User: The target is dynein light chain Tctex-type 1.

Target sequence: MCRCSKCPPTSMLLVPVGLILPWRRETSFIVDEVSLIIKEAIENTIGGSAYQQNRVNHWSTSVVEATLSQLAKLEKPFKYIVTCVIMQKNGAGMHKASACFWDNSTDGSCTVRWENKTMYCIVSAFGLGI

Starting binder: MTKEELEEEVKILIRKYAKLINKAFGSGGPPPYFNISLDDLSEEELERLLKIMYKEYEKMKEEFQ

Structure prediction before any mutation:
């Protein structure tokens, strides 16, 4: 008895050789992968920085562009809308989880809350299936 | 709704979203940056965007209560 992690339809020995399953591509909005993409975009753009008011507009644009670039590499049929806001910390800590959902249709959204010692960064990605 | 009315509803929702974030995390941040002009979306795409943005907004309101 063996449980292989990559055994969806093609590993079922009951499926005849040569059958092509037209819906093997994952086309849904996967919250966990979008969340990871967003977190990495934030870390790569501002992770080592302290808050600087004169850099915030550039940083926000860079985070959004990095997020969109990585979402595009998923090669899923979505139009993505990404928002970013960066705010200076005023002493209160924040560790609440992101608000994310996926509709039973293809559309979905994901919000990531990120922080370091001096600032918060909140990024939302909205996906419209096409 | 017309496309122009849908675009205005999205802008209103963006302002609500910014207010929610500012209330939860502090004040004085710039408005959120959007990567796309609403003119690039069809009427149908705007209706779908409004739907998912309202769902996200309502979930964030619950998280902040």
């Amino acid at each position: 008895m063996c449980r292989c992690s990559k055994c969806p339809p093609t590993s079922m020995l009951l499926v005849p050789v040569g059958l092509i399953l037209p819906w093997r591509r994952e086309t849904s909005f996967i919250v966990d992968e979008v969340s990871l993409i967003i977190k990495e975009a934030i870390e790569n753009t501002i992770g080592g920085s302290a808050y600087q008011q004169n850099r915030v507009n550039h940083w926000s644009t860079s985070v959004v562009e990095a997020t969109l670039s990585q979402l595009a590499k998923l090669e899923k049929p979505f139009k993505y809308i990404v928002t970013c806001v960066i705010m200076q910390k005023n002493g209160a800590g924040m560790h609440k989880a992101s608000a994310c959902f996926w509709d039973n249709s293809t559309d979905g959204s994901c919000t990531v809350r990120w922080e370091n010692k001096t600032m918060y960064c909140i990024v939302s990605a909205f996906g419209l299936g096409i | 709704m017309t496309k122009e009315e849908l675009e205005e509803e999205v802008k209103i929702l963006i302002r609500k979203y910014a207010k929610l974030i500012n209330k939860a995390f502090g004040s004085g941040g710039p408005p959120p940056y959007f990567n796309i002009s609403l003119d690039d979306l069809s009427e149908e795409e705007l209706e779908r965007l409004l739907k998912i943005m309202y769902k996200e907004y309502e979930k964030m309101k619950e998280e902040f209560q």

Expert: Nothing here is measured in an assay, so every structure and every effect on binding is a model's prediction.

User: What do the binder substitutions Arg48→Val, Lys55→Arg and Phe64→Tyr do?

Expert: The variant is predicted to bind worse, so the starting design remains the parent sequence. Arg48, in the binder's second helix, forms a salt bridge with target Asp107 and a hydrogen bond to the backbone of target Gly129. Short, nonpolar valine can make neither. Arg55 gains a hydrogen bond to target Ser109, while Tyr64 loosens the contact with target Arg113. Losing Arg48 is a plausible cause, though it is not isolated.

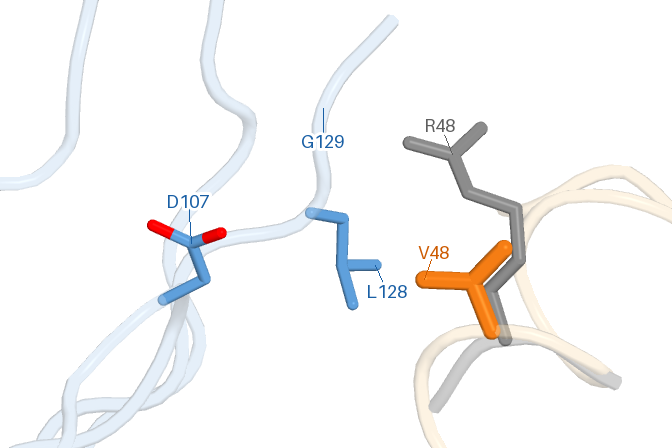
Arg48→Val near target Asp107, Leu128 and Gly129, with the old side chain gray, the new one orange and target residues blue. These views use one predicted model apiece and draw its polar contacts as dashes; the description keeps to bonds found in a majority of the models.

User: What about Phe25→Lys, Leu41→Tyr and Met53→Gln?

Expert: Predicted binding is far weaker, with no reliable placement of the binder. In the parent, first-helix Phe25 rests on target Met87, Met94, Tyr120 and Ile122, Met53 lies against target Phe126, and loop residue Leu41 grazes target Lys79. Putting charged and polar groups on those greasy patches is probably costly.

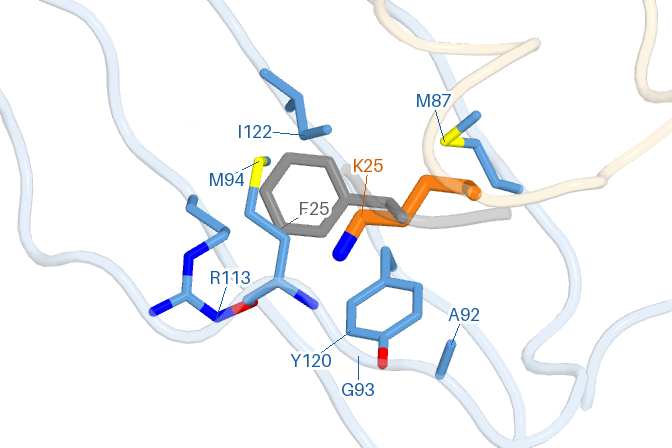
Phe25→Lys beside target Met87, Met94, Tyr120 and Ile122.

User: How do Gly29→Ser, Asn35→Val and Lys55→Asn fare?

Expert: The set is predicted to be neutral and is not kept. In the binder's loop, Val35 gives up asparagine's hydrogen bonds to target Val82 and sits against target Thr61 and Val64. Binder Tyr33 loses its backbone pairing with target Cys84, but Ser29 bonds to the backbone of target Gln88, so gains may offset losses. Position 55 makes no lasting contact either way.

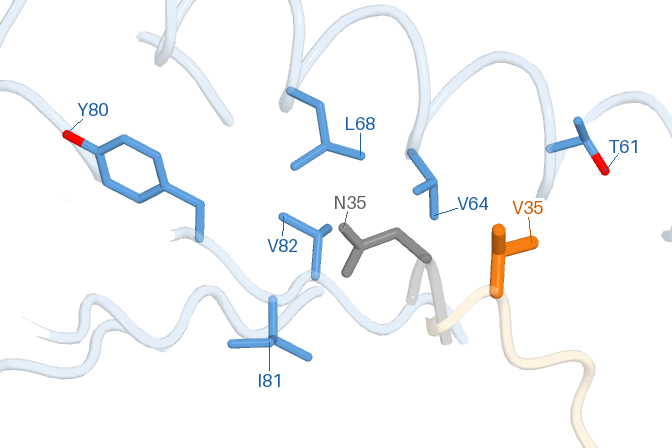
Asn35→Val near target Thr61, Val64 and Val82.

User: And Phe25→Tyr with Ile52→Val?

Expert: Predicted binding is about the same, and the parent stays. Tyr25 keeps most of phenylalanine's packing, losing target Ile122 but adding a hydrogen bond to target Arg113. In the second helix, Val52 still meets target Phe126 and trades target Asp107 for Gly108. Both substitutions largely preserve the original chemistry.

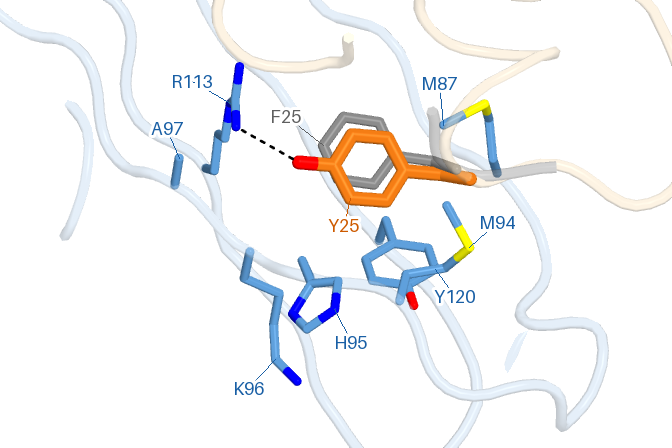
Phe25→Tyr among target Met87, Met94, Arg113 and Tyr120.

User: What happens with Ile21→Tyr and Leu41→Arg?

Expert: This is expected to be a much weaker binder, and it has no dependable pose. Ile21, in the first helix, normally covers target Val85 and Met87. Tyrosine's hydroxyl may suit that nonpolar spot poorly, or Arg41 may be repelled by target Lys79. The two possibilities cannot be separated.

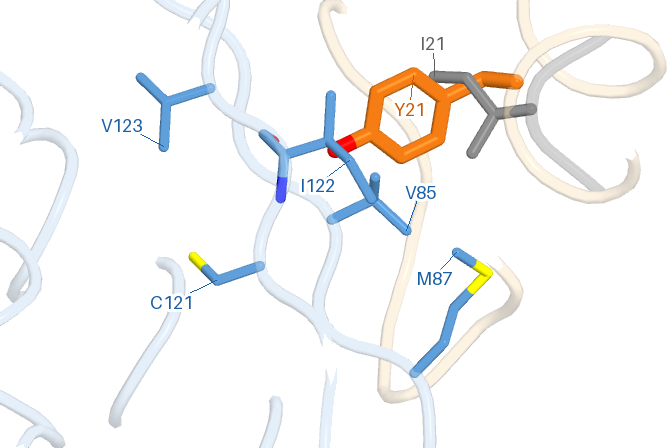
Ile21→Tyr, overlaid on the parent's pose, near target Val85, Met87 and Ile122.

User: Now take Phe25→His, Phe34→Val and Arg48→Gln.

Expert: Together they are predicted to be deleterious, and the binder docks differently. His25 holds no stable contact, Val34 leaves target Thr83 for target Val15 and Val17, and Gln48 only brushes target Trp23. Removing both the Phe25 packing and the Arg48 salt bridge may leave too little to hold the original pose.

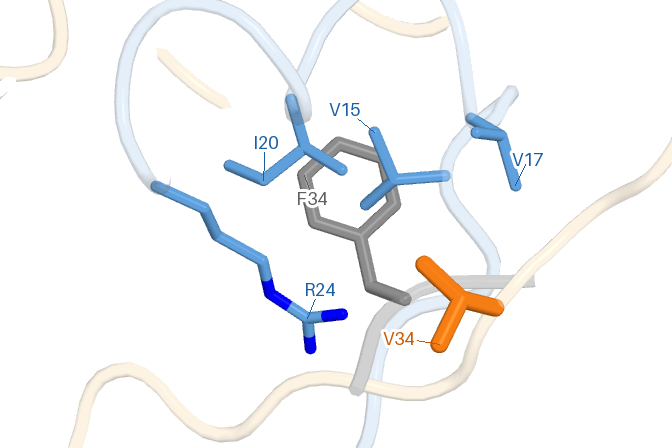
Phe34→Val near target Val15 and Val17, with the parent overlaid on the variant's pose.

User: What of Phe25→Trp, Glu45→Phe and Arg48→Tyr?

Expert: The design is predicted to bind far worse, without a trustworthy pose. The second helix loses its salt bridges from Glu45 to target Lys79 and from Arg48 to target Asp107, which aromatic rings cannot replace. Whether the bulk of Trp25 also hurts is unclear.

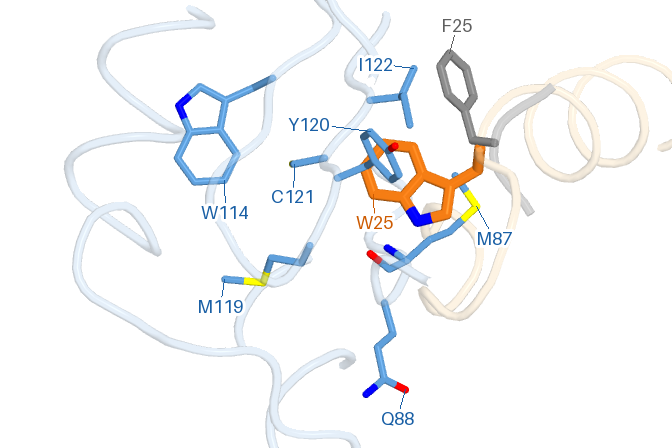
Phe25→Trp, overlaid on the parent's pose, near target Met87, Tyr120 and Ile122.

User: How about Asn22→Gln and Glu56→Arg?

Expert: Predicted binding is much weaker, and no convincing complex forms. Asn22 hardly reaches target Met87, whereas Glu56, in the second helix, hydrogen-bonds to target Ser109 and Thr111 and lies on target Phe126. A long, positive side chain at that closer contact seems the likelier problem.

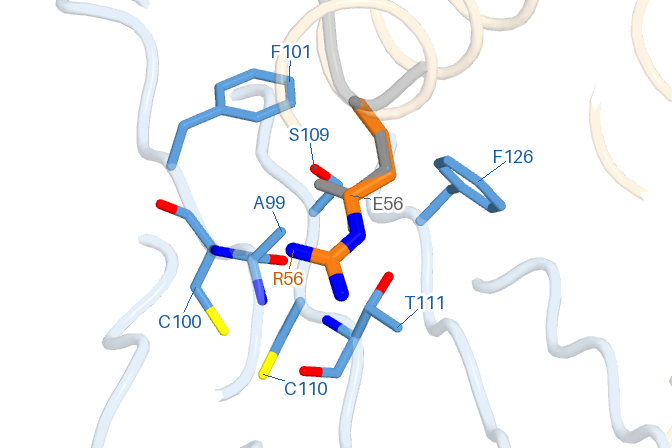
Glu56→Arg, overlaid on the parent's pose, near target Ser109, Thr111 and Phe126.

User: What do Pro32→His, Phe34→His and Lys59→Arg give?

Expert: They are predicted to be beneficial, and this variant becomes the parent sequence. The pose shifts. Pro32 only skimmed target Cys84, but His32 lies against target Val56 and Asn57, hydrogen-bonds to Asn57 and Ser60, and pairs with the backbone of target Ile86. Unlike proline, it has a backbone NH to donate.

His34 leaves target Thr83, takes over binder Tyr33's contacts with target Thr61, Val64 and Cys84, and hydrogen-bonds to Thr61. Arg59 touches target Cys100 as lysine did. The gain probably comes from the loop fitting along the target's strand and neighboring helix, though no substitution is tested alone.

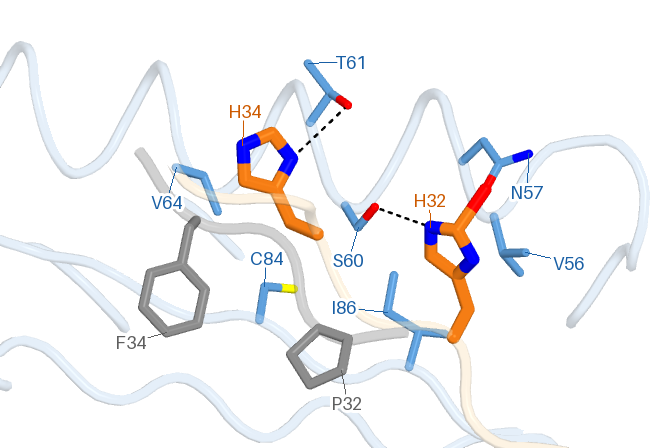
Pro32→His and Phe34→His near target Asn57, Ser60, Thr61, Cys84 and Ile86, with the earlier binder overlaid on the variant's pose.

User: On that parent, what do Glu45→Ala and Ile52→Val do?

Expert: The pair is predicted to bind worse and is dropped. Ala45 cannot form the salt bridge with target Lys79, although binder Asp40 picks one up. Val52 retains target Asp107 and Phe126 and adds Gly108. Since Val52 appeared in a neutral round earlier, suspicion falls on Ala45.

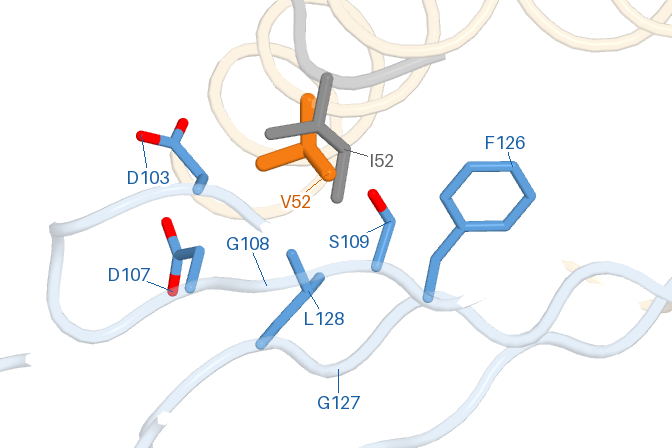
Ile52→Val beside target Asp107, Gly108 and Phe126.

User: And Ser27→Ala, Arg48→Trp and Glu56→Gln?

Expert: Predicted binding is far weaker, with no credible pose. Loop residue Ser27 has only a glancing contact with target Asn90 to lose, and glutamine could in principle keep Glu56's hydrogen bond to target Thr111. Trp48 replaces the charged partner of target Asp107 with a bulky ring, making it the leading suspect.

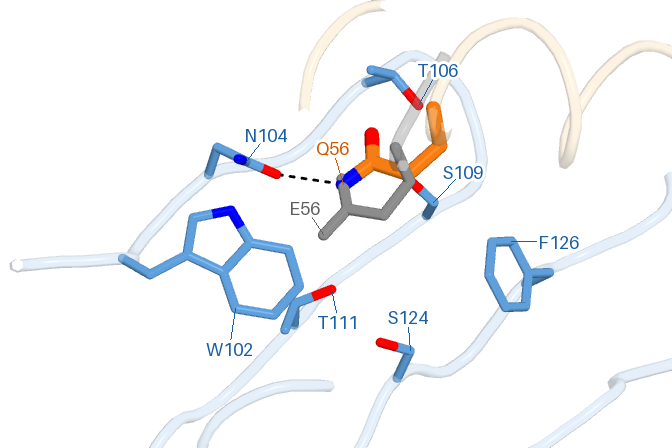
Glu56→Gln near target Ser109, Thr111 and Phe126.

User: What about Phe25→Leu with Lys55→Ala?

Expert: The result is predicted to be neutral, leaving the parent in place. Leu25 keeps phenylalanine's contact with target Tyr120 and adds target Met94, suggesting that a ring is not essential. Ala55 loses lysine's contact with target Trp102 at no evident net cost.

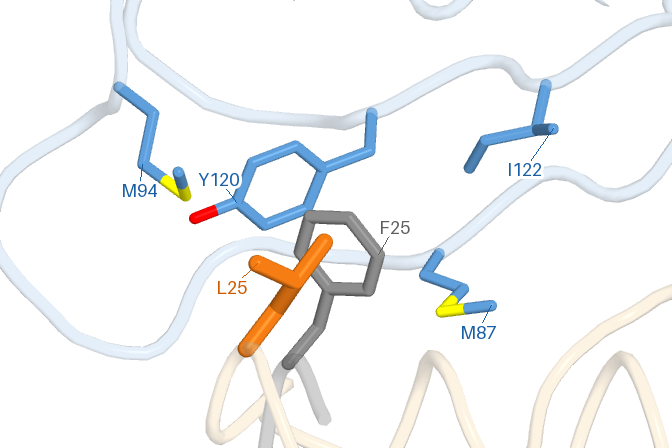
Phe25→Leu among target Met87, Met94, Tyr120 and Ile122.

User: How do Phe25→Lys and Met53→Leu compare?

Expert: This variant is expected to be a far weaker binder. Lys25 still lies against target Tyr120 and also Met87, and Leu53 still meets target Phe126. Elsewhere, binder Ile21 loses target Val85, Pro31 loses target Met87, and His34 loses its bond to target Thr61. The local contacts explain little, but both Lys25 variants fare badly, so a charge on this nonpolar patch may be responsible.

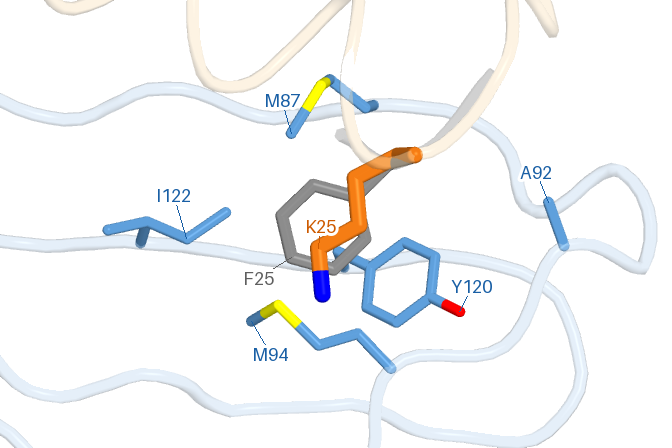
Phe25→Lys near target Met87, Tyr120 and Ile122.

User: What is the effect of Gly26→Asn and Glu56→Gln?

Expert: Predicted binding is essentially unchanged, so neither is kept. Asn26, in the loop, only grazes target Asn90. Gln56 preserves the contacts with target Thr111 and Phe126 and adds a hydrogen bond to target Ser124. Position 56 apparently needs no negative charge, which points further toward Trp48 in the earlier Gln56 round.

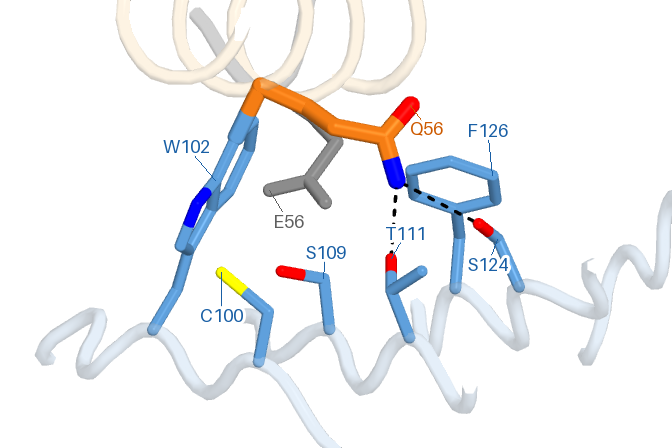
Glu56→Gln beside target Thr111, Ser124 and Phe126.

User: And Phe25→Tyr with Arg48→Leu?

Expert: The combination is predicted to be deleterious. Tyr25 stays on target Tyr120, adds Met87 and again hydrogen-bonds to target Arg113. Leu48 touches target Asp107 and Leu128 but loses the salt bridge and the bond to target Gly129. As Tyr25 was tolerated before, the likely lesson is that packing cannot replace arginine's polar contacts.

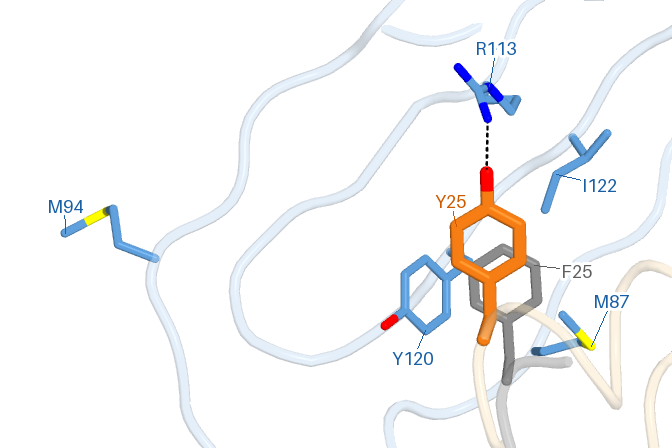
Phe25→Tyr near target Met87, Arg113 and Tyr120.

User: What do His34→Gln and Leu49→Trp do?

Expert: The design is predicted to bind much worse. Gln34 keeps the hydrogen bond to target Thr61 and the contact with Val64, but loses the backbone pairing with target Cys84. Trp49 meets the same target residues as leucine, Ile81, Phe126 and Leu128, while binder Glu56 comes away from Phe126. A loosened loop or a crowded second helix could each contribute.

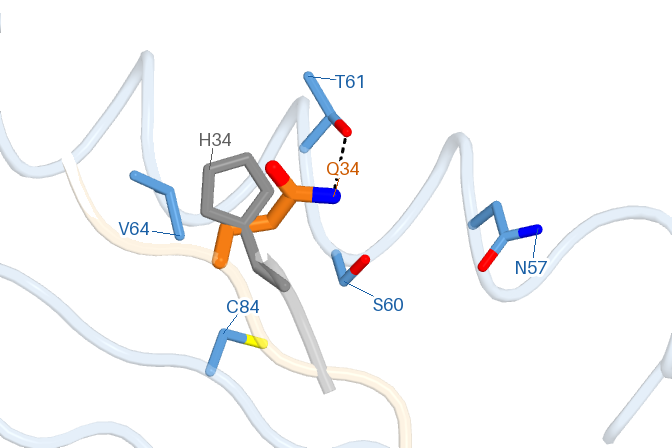
His34→Gln near target Thr61, Val64 and Cys84.

User: How about Ile21→Trp and Asn22→Ser?

Expert: Predicted binding is stronger, making this the new parent sequence. Trp21 sits on target Val85, Met87 and Ile122 as isoleucine did, perhaps covering them more fully with its broad ring. Ser22, like asparagine, scarcely touches target Met87. Binder Phe25 gains target Arg113 and Gly28 pairs with the backbone of target Gln88, though both loop histidines lose a hydrogen bond. Size alone therefore seems not to explain the earlier Tyr21 result.

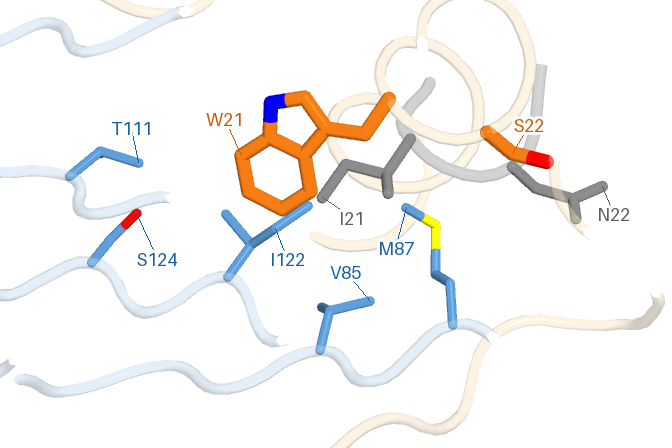
Ile21→Trp and Asn22→Ser near target Val85, Met87 and Ile122.

User: What do Tyr54→Arg and Glu56→Leu do to that parent?

Expert: The variant is expected to be a stronger binder, and both substitutions carry forward. Leu56 exchanges glutamate's hydrogen bond to target Thr111 for packing against target Phe101 and Phe126, whose rings suit a nonpolar neighbor. Position 54 has no lasting target contact before or after, so Leu56 is the likelier contributor, though an indirect effect of Arg54 is possible.

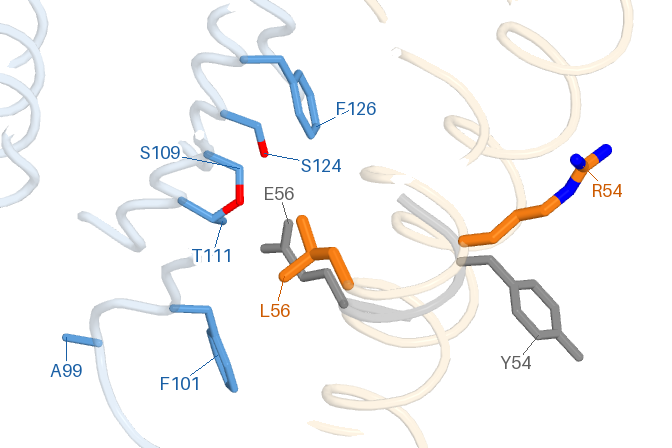
Glu56→Leu and Tyr54→Arg, with target Phe101, Thr111 and Phe126.

User: Which design is best overall?

Expert: That latest one is predicted to bind far better than the start, with a confidently modelled interface. It carries Ile21→Trp, Asn22→Ser, Pro32→His, Phe34→His, Tyr54→Arg, Glu56→Leu and Lys59→Arg.

Final sequence: MTKEELEEEVKILIRKYAKLWSKAFGSGGPPHYHNISLDDLSEEELERLLKIMRKLYERMKEEFQ

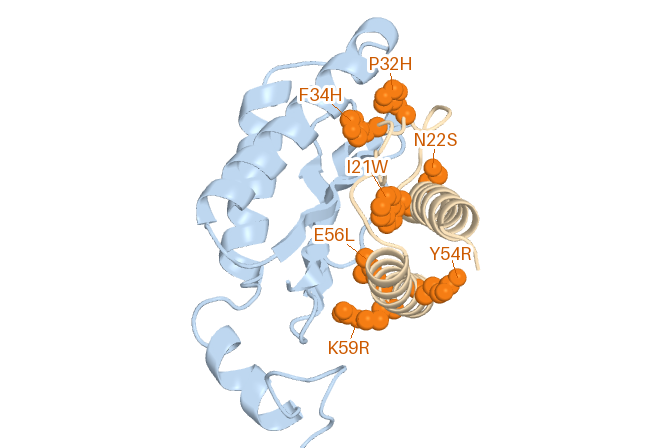
The whole final complex, with the target pale blue, the binder pale orange and side chains that differ from the start as orange spheres.

User: What does this target want from a binder?

Expert: The predictions favor nonpolar side chains in the first helix, with Trp21 over target Val85, Met87 and Ile122, and phenylalanine, tyrosine or leucine at binder position 25 against target Tyr120. In the loop, they favor His32 and His34, which pair with the backbone of target Ile86 and Cys84 while reaching the target's helix.

In the second helix, they favor Leu49, Ile52, Met53 and Leu56 around target Phe126, flanked by salt bridges from Glu45 to target Lys79 and from Arg48 to target Asp107. Binder position 55 looks tolerant.

They argue against replacing Arg48, since every variant lacking it is predicted to bind worse, and against removing Glu45 or placing lysine at 25. Arginine at 56, large substitutions at 41, and Gln34 with Trp49 also look unfavorable, though each was seen only alongside other substitutions.